The target was an acetyltransferase (ribosomal protein N-acetylase) from the Terrabacteria group.

Target sequence: MSCVLETIRLQLRSCQIEDVQIVHMLWINDCIRYFLFDNRVISLDEAQSFVEDSLANFEQHGYGIWLVFERGNDSLVGFAGFLPSQQGTPSLIYGIHPDRWGCGYATEAASAVLNYALENLALSKVRADVDEPNVASVRVLEKLRMRRIGDAIVNGHPLIYFERSRSEESINS

Starting nanobody, numbered sequentially: QLQLVESGGGLVQAGGSMRLSCAASKNIGFKEVGWHRQAPGKQRELVAKILDDITYYADSVKGRFTISRDNTKNTVYLQMNSLKVEDTAVYYCAAFFGPPSFEYWGQGTQVTVSS

A model of the two together, with the target as the first chain:
């Protein structure tokens, strides 16, 4: 089942099995894989597994990984979405192709999936975890009004944890 | 899609031994693999893990349990010796990489230690 979100400049659609090569190409990009995969170049089989997981997540949870395209020309911009957790609070994930940086696309795409999760799926909250040196991603999370809830050093890597809850006034209205 | 499948659980007498296995359906380069357990009425807790080839153990199991992996079989093992009644729990295999954290959990296998 395809899930589509739109913004002023972007169209986000759930990734499908036919997208494995596109996902692989995007996720092996030097700038994207640096923080996403600790600089490791994932295989096509690994990319296929992640797409299959996303399809299952959409079926089970209503969320997964969206590919992000520029409206009007279908030019690939990046990806955005959520990963499930055992505790039930999903974790935000996103990345923009470096050729498209500096245009506010990360915030626009992440805002779309965040609004979908909190409003359309009515999730009570979402989280994000990010490497502390990933200053650009930290700034995006701050623009999304995600609250820093903690930090840790995990295997020598400083991590920052963020959370955003659906408003109490929104829940009660 | 990736699945983690546990096996090897069951009933064992206190002082006995048991080996749990966890097979992954695909090799996706997990940064962390390990075992967690949940006793009735308690929160799930870490038992043992391998993170970047370094093993970690909960204090309650040090010296009694050994975690290992066989990368050729995509399988993680937990050898449990000198079992105690307080080791009774559902044992879950878990695998992670990230951030953001990609989490994979098995369905769990029951371990019951009788006195």
């Amino acid at each position: 089942m395809s899930c589509v979100l739109e913004t002023i400049r972007l169209q986000l659609r759930s990734c499908q099995i036919e997208d494995v090569q596109i996902v692989h190409m995007l996720w092996i990009n030097d700038c994207i894989r640096y923080f996403l995969f600790d600089n490791r170049v994932i295989s096509l089989d690994e990319a296929q597994s992640f797409v299959e997981d996303s399809l299952a997540n959409f079926e089970q949870h209503g969320y997964g990984i969206w590919l992000v395209f520029e409206r009007g020309n279908d030019s690939l911009v990046g990806f955005a979405g959520f990963l499930p957790s055992q505790q039930g609070t999903p974790s935000l994930i996103y990345g923009i192709h470096p050729d498209r940086w500096g245009c506010g696309y990360a915030t626009e795409a992440a805002s779309a999936v965040l609004n979908y999760a909190l409003e359309n799926l009515a999730l009570s909250k979402v989280r994000a975890d990010v490497d502390e040196p990933n200053v650009a991603s930290v700034r995006v999370l701050e623009k999304l009004r995600m609250r820093r809830i903690g930090d840790a050093i995990v295997n020598g890597h400083p991590l920052i944890y963020f959370e955003r809850s659906r408003s109490e006034e929104s829940i009660n209205s | 899609q990736l699945q983690l499948v546990e096996s090897g659980g069951g009933l064992v007498q206190a002082g006995g031994s048991m080996r749990l296995s966890c097979a992954a359906s695909k090799n996706i380069g997990f940064k962390e693999v390990g075992w967690h357990r949940q006793a009735p009425g308690k929160q799930r807790e870490l038992v043992a893990k391998i993170l970047d080839d370094i093993t970690y153990y909960a204090d309650s199991v040090k010296g009694r349990f050994t975690i290992s992996r066989d990368n050729t079989k995509n399988t993680v093992y937990l050898q449990m010796n000198s079992l105690k009644v307080e080791d009774t729990a559902v044992y879950y295999c878990a695998a992670f990489f990230g951030p953001p954290s990609f989490e994979y959990w098995g369905q769990g296998t029951q371990v019951t230690v009788s006195s």

All structures and binding effects described here were computed, not measured.

The first candidate carried two mutations in the binder's CDR3 loop, Pro99 to Lys and Ser101 to Pro. Pro99 had rested against target Asp129, Asp131 and Leu159, and Ser101 had made a backbone hydrogen bond to Asp129. With both mutations, the binder ranked far above the start in predicted binding and became the reference, the design on which further candidates were built.

Lys99 formed a salt bridge with target Asp131, hydrogen-bonded to the Phe35 backbone and lay against His157, while Pro101 met target Leu83, Ser91 and Ile93. A positive charge plausibly suited the acidic patch, although neither mutation was tested alone.

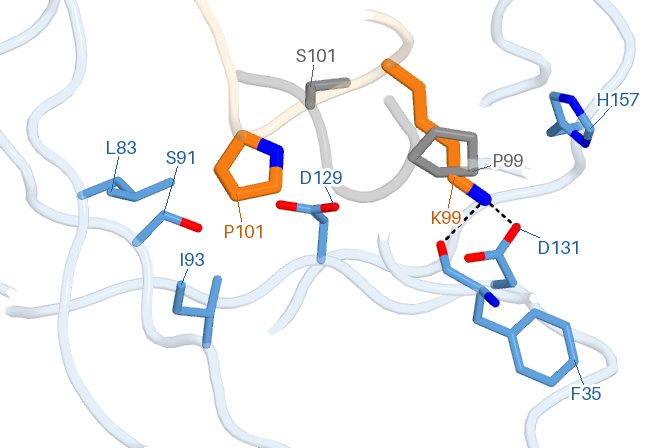
Pro99 to Lys and Ser101 to Pro near target Phe35, Leu83, Asp129 and Asp131, with the old binder laid onto the new pose, old side chains in gray, new ones in orange and target residues in blue. In every panel, a dashed line is a polar contact in that particular model; some don't hold up in repeat predictions, and the text doesn't count them.

The next candidate changed binder Tyr104, which had hydrogen-bonded to target Asp53, to Arg. The predicted effect on binding was strongly unfavorable, and the reference stood. The variant could not be placed reliably on the target. Arginine might seem a natural partner for aspartate, but the tyrosine's ring and hydroxyl geometry may have mattered more than charge.

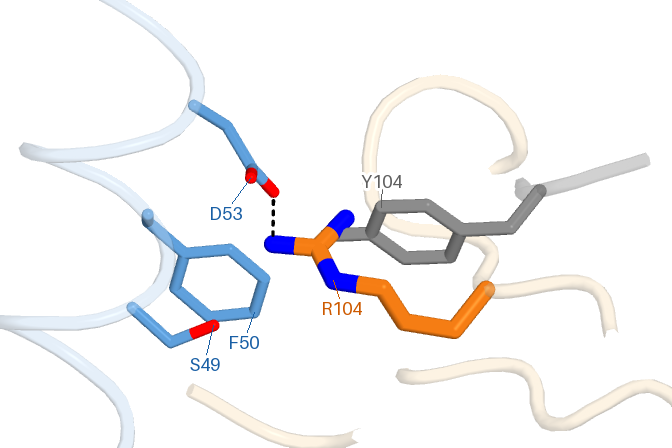
Tyr104 to Arg beside target Ser49, Phe50 and Asp53.

Glu32 to Leu in CDR1 was paired with Leu51 to Thr in CDR2. Both original residues had touched target Asn155, Glu32 through a hydrogen bond and Leu51 through packing. Benchmarked against the reference, this candidate ranked far lower for predicted binding and was dropped. No dependable model of the complex emerged. A leucine side chain cannot replace glutamate's hydrogen bond, and threonine offers less nonpolar surface, so either mutation could have contributed.

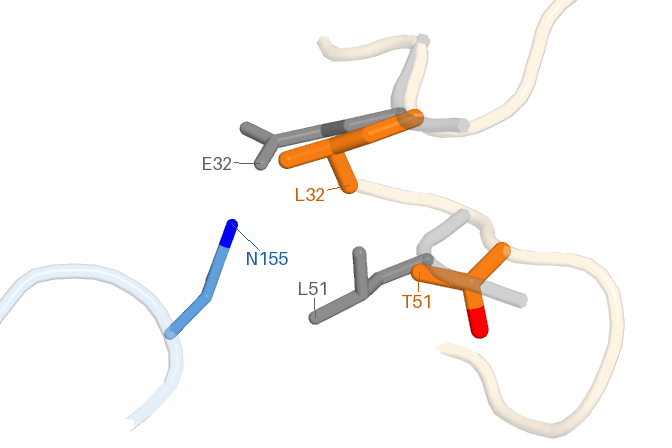
Glu32 to Leu and Leu51 to Thr near target Asn155, with the variant laid onto the reference's pose.

Another pair combined Lys49 to Ser in CDR2 with Pro100 to Arg in CDR3. Lys49 had only grazed target Asn155, and Pro100 had brushed target Asp129, Val154 and Leu159. Together the mutations seemed to diminish predicted affinity sharply, and neither was kept. The binder's position became uncertain, and such light contacts hardly explained the loss. Proline restricts the backbone, so its removal may have loosened the loop.

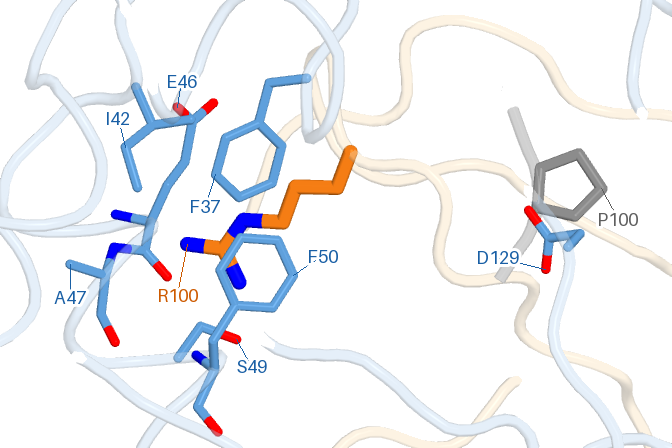
Pro100 to Arg, with the variant laid onto the reference's pose and target residues including Phe37, Glu46, Phe50 and Asp129.

Binder Tyr104 to Asp again replaced the hydrogen-bond partner of target Asp53. Against the target, this form was predicted to perform far worse than the reference, so tyrosine stayed. It gave no trustworthy pose. Repulsion between the aspartates was possible, but with both charges faring badly here, loss of the tyrosine itself was the simpler inference.

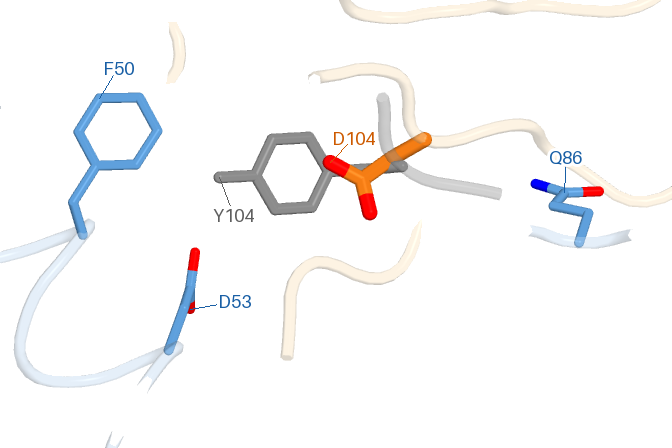
Tyr104 to Asp beside target Phe50, Asp53 and Gln86.

Phe97 to Arg altered a CDR3 residue that had nestled among target Phe37, Arg40, Ile42, Glu46 and Phe50, with a backbone hydrogen bond to Arg40. With this mutation, the binder ranked far below the reference in predicted binding and was set aside.

Arg97 kept the backbone bond and the Phe50 contact and added a hydrogen bond to target Ser49, but the remaining packing disappeared. Binder Gln1, Gly29 and Lys99 also lost hydrogen bonds. A flexible, charged side chain probably filled this largely hydrophobic site less well than a flat ring.

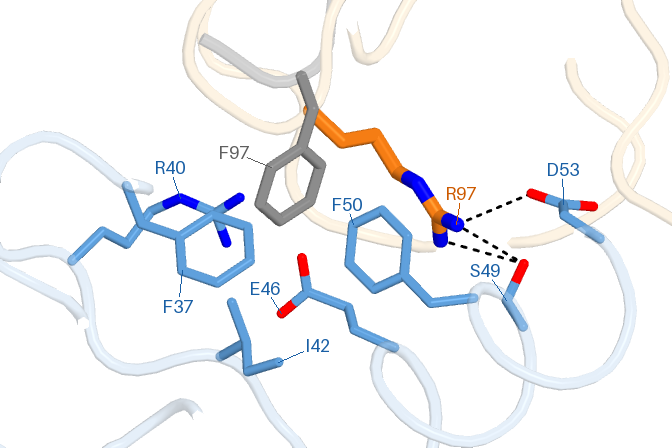
Phe97 to Arg among target Phe37, Arg40, Ile42, Ser49 and Phe50.

Val33 to Met changed a CDR1 residue that had made no consistent contact with the target. The computed effect on binding was favorable, and this candidate became the reference. Met33 had no steady partner on the target either, but binder Glu103 regained a hydrogen bond to the target's Gln86 backbone that the first candidate had lost. The longer side chain may have adjusted packing within the nanobody, though direct contacts did not explain the gain.

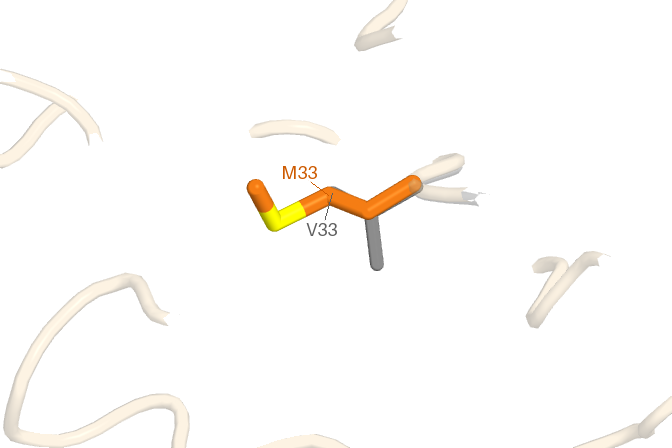
Val33 to Met, with no target residue close enough to be drawn.

Binder Phe97 to Gly removed the ring that lay against target Phe37, Arg40, Ile42, Glu46 and Phe50. Compared with the new reference, the variant ranked far lower for predicted binding and was discarded. Its placement was unresolved. Glycine probably left the hydrophobic site empty and made the loop more flexible as well.

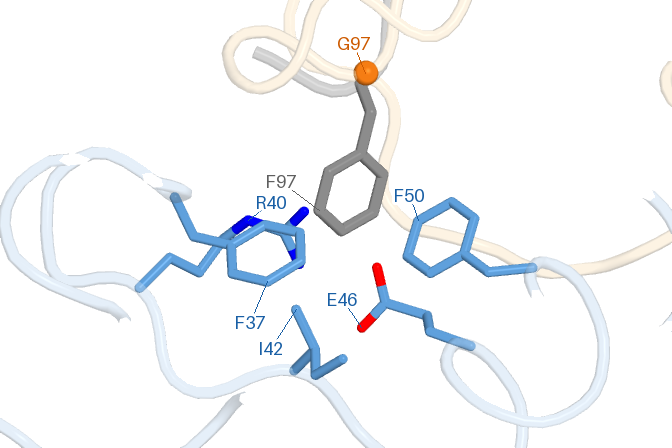
Phe97 to Gly among target Phe37, Arg40, Ile42, Glu46 and Phe50.

Glu103 to Tyr came next, also in CDR3. The glutamate had leaned on target Ser85 and hydrogen-bonded to the Gln86 backbone. The mutation appeared to reduce modelled affinity greatly and was not carried forward. There was no reliable pose to inspect, but a bulky ring may have been unable to reproduce glutamate's fit against this target loop.

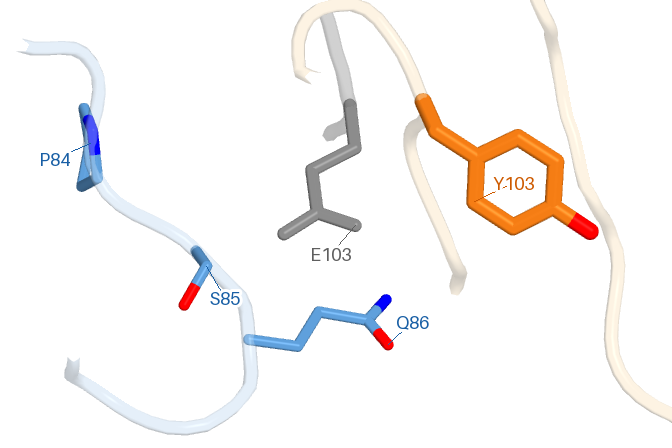
Glu103 to Tyr beside target Pro84, Ser85 and Gln86.

Phe97 to Leu and Phe102 to Gly then changed both CDR3 phenylalanines. Phe97 had occupied its site around target Phe37, Ile42 and Phe50, while Phe102 had pressed against target Leu36, Phe37, Phe50 and Leu83. In the predictions, this form performed far worse than the reference, which was retained. No bound arrangement could be trusted. Shrinking both side chains likely stripped away much of the hydrophobic contact, although their shares could not be separated.

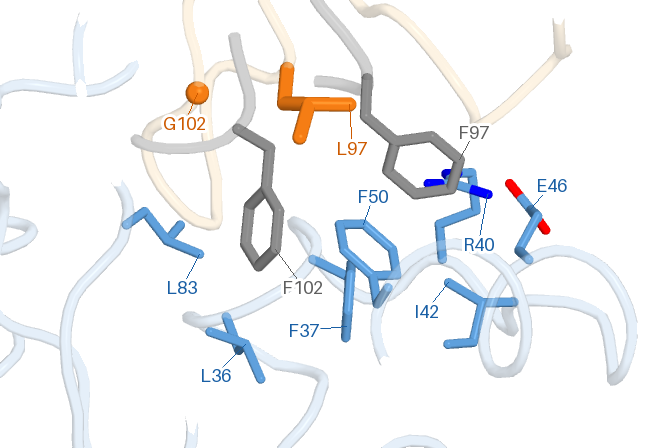
Phe97 to Leu and Phe102 to Gly among target Leu36, Phe37, Ile42, Phe50 and Leu83.

Binder Phe97 to Leu was also combined with Pro101 to Ser, which restored the starting residue at 101. Phe97 had the same partners as before, and Pro101 had touched target Leu83 and Ile93. With these mutations, the binder was expected to rank far below the reference, and both were left behind.

Leu97 reached only target Phe50, Ser101 hydrogen-bonded to target Asp129, and binder Gln1 and Leu2 lost contacts. The reduced packing suggested that leucine was an incomplete substitute for the ring, but the serine may also have contributed.

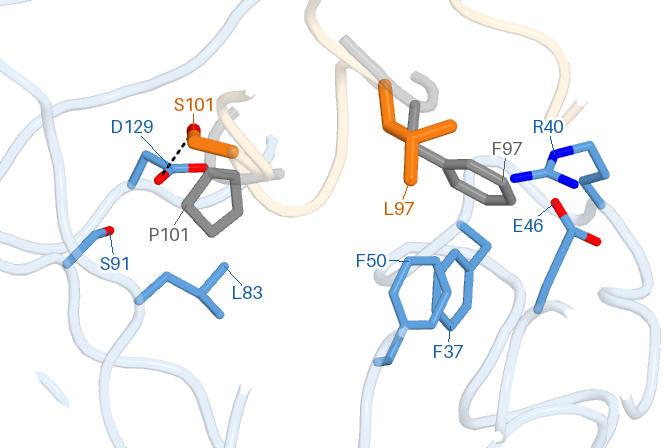
Phe97 to Leu and Pro101 to Ser near target Phe37, Phe50, Leu83 and Asp129.

Binder Glu103 to Leu revisited the residue that touched target Ser85 and bonded to the Gln86 backbone. For predicted binding, the mutation was highly unfavorable, and glutamate remained. The complex could not be modelled with confidence. Since leucine is much smaller than tyrosine, bulk alone seemed an unlikely explanation for both results, whereas loss of the hydrogen-bonding carboxylate fitted each.

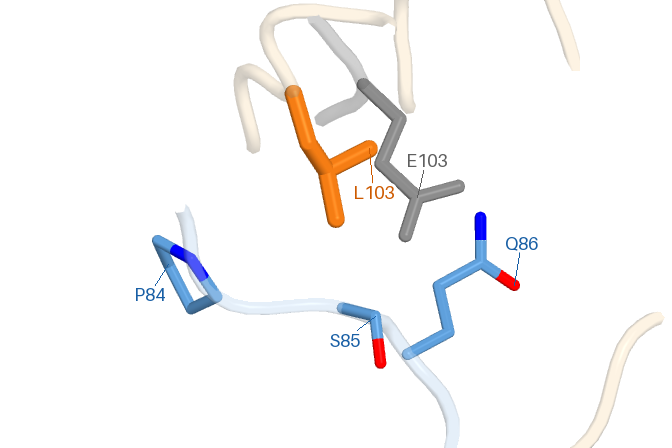
Glu103 to Leu beside target Pro84, Ser85 and Gln86.

Pro101 to Arg replaced the CDR3 proline that sat against target Leu83 and Ile93. Set against the reference, this candidate ranked higher for predicted binding and took its place.

Arg101 itself only skimmed Leu83, but contacts shifted elsewhere. Binder Lys99 took over the salt bridge to target Asp38 from binder Lys31, which now rested on target Arg40. Binder Phe97 and Pro100 lost their packing with target Glu46 and Leu159, respectively. The benefit may therefore have come indirectly, from a repositioned loop.

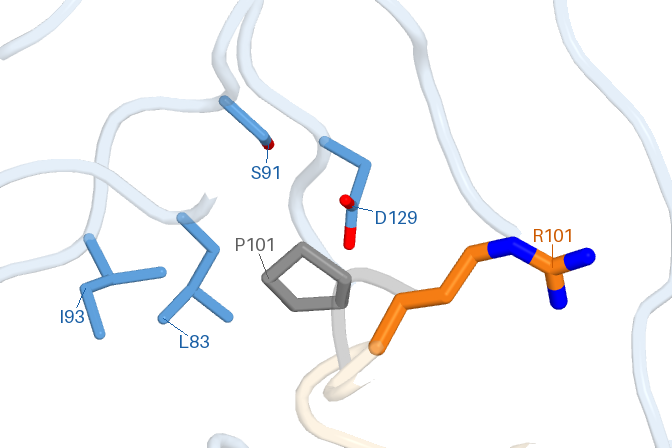
Pro101 to Arg near target Leu83, Ser91, Ile93 and Asp129.

Gly29 to Arg in CDR1 was tried with Pro100 to Trp in CDR3. Gly29 had made backbone hydrogen bonds to target Arg40 and Glu46, and Pro100 by now lay against target Leu36 and Phe37. The pair seemed to weaken computed affinity severely and was rejected.

Arg29 kept those bonds and added a salt bridge to target Glu46 and a hydrogen bond to the Val41 backbone, but it lay against the likewise positive Arg40. Trp100 met a different target patch, comprising Val154, Asn155 and His157. Despite new polar contacts elsewhere, binder Phe97 and Lys99 lost their hydrogen bonds to target Arg40 and Phe35. Either charge repulsion or a displaced CDR3 could have been responsible.

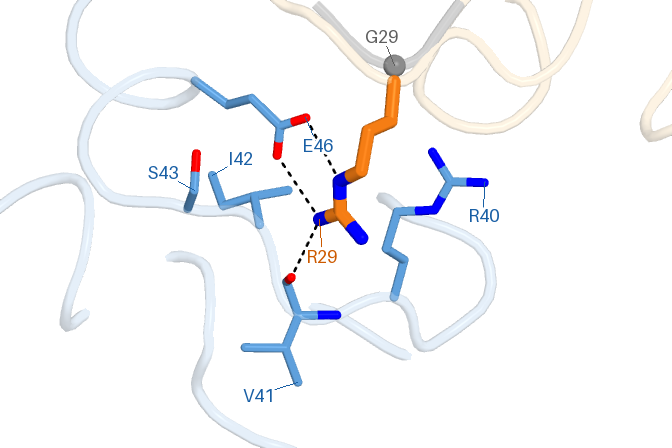
Gly29 to Arg near target Arg40, Val41, Ile42, Ser43 and Glu46.

Binder Gly29 to Arg was then made alone, at the same backbone contact with target Arg40 and Glu46. This form performed about on a par with the reference in predicted binding and was not adopted. Arg29 again gained the Glu46 salt bridge and the Val41 bond, perhaps offset by repulsion from Arg40. This pointed to Pro100 to Trp as the main liability in the preceding pair.

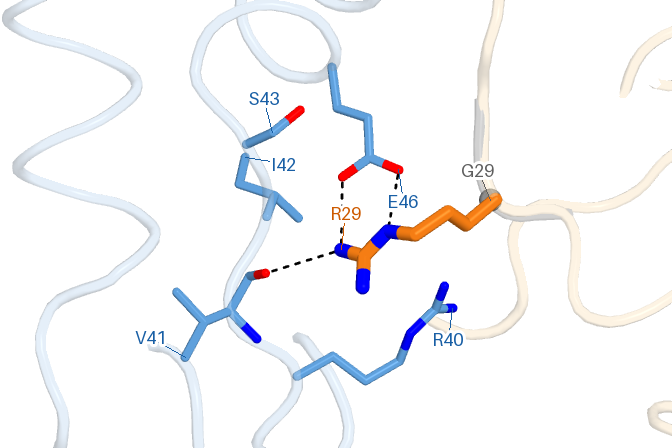
Gly29 to Arg alone, near target Arg40, Val41, Ile42, Ser43 and Glu46.

Leu51 to Val shortened a CDR2 side chain that now made only glancing contact with target Asn155. With valine, the binder was predicted to rank roughly alongside the reference, which stayed unchanged. Val51 touched Asn155 just as lightly, and binder Lys31 lost its packing against target Arg40. This peripheral position apparently tolerated a smaller hydrophobic residue.

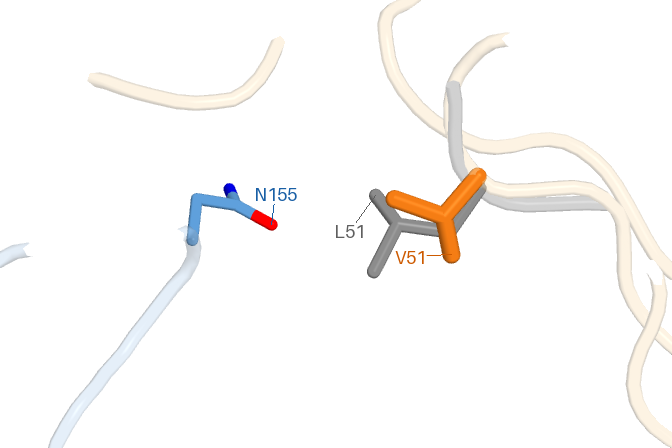
Leu51 to Val beside target Asn155.

The best design overall carried Val33 to Met, Pro99 to Lys and Ser101 to Arg. It ranked far above the start in predicted binding, with a confidently modelled interface.

Final sequence: QLQLVESGGGLVQAGGSMRLSCAASKNIGFKEMGWHRQAPGKQRELVAKILDDITYYADSVKGRFTISRDNTKNTVYLQMNSLKVEDTAVYYCAAFFGKPRFEYWGQGTQVTVSS

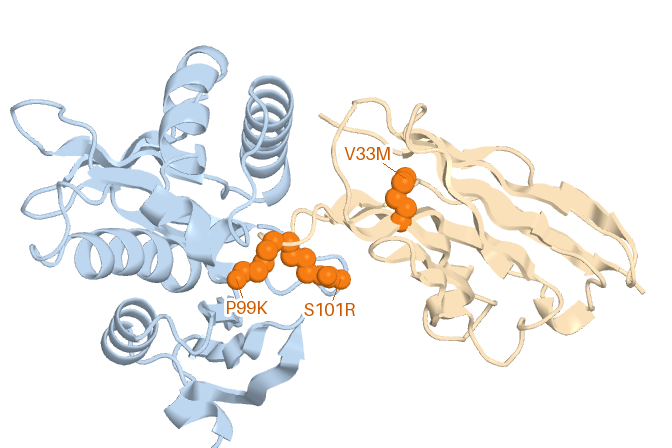
The whole final complex, with the target in pale blue, the binder in pale orange and side chains that differ from the start as orange spheres.

Taken together, the predictions favored a CDR3 with aromatic anchors and well-placed polar partners. Binder Phe97 covered target Phe37, Ile42 and Phe50, and Phe102 met target Trp27, Phe50 and Leu83, although Phe102 was never mutated alone. Around them, binder Lys99 supplied a positive charge for target Asp38 and Asp131, Glu103 bonded to the target's Gln86 backbone, and Tyr104 engaged target Asp53. Met33 and Arg101 were also favored in the binder, apparently for indirect reasons, while Arg29 and Val51 made little difference.

The predictions argued against giving up the ring at binder position 97, putting leucine or tyrosine at 103, or placing either charge at 104. Paired mutations suggested, less firmly, keeping Glu32 and avoiding large replacements for Pro100. An added hydrogen bond or salt bridge did not guarantee better predicted binding, especially when it cost hydrophobic packing or brought like charges together.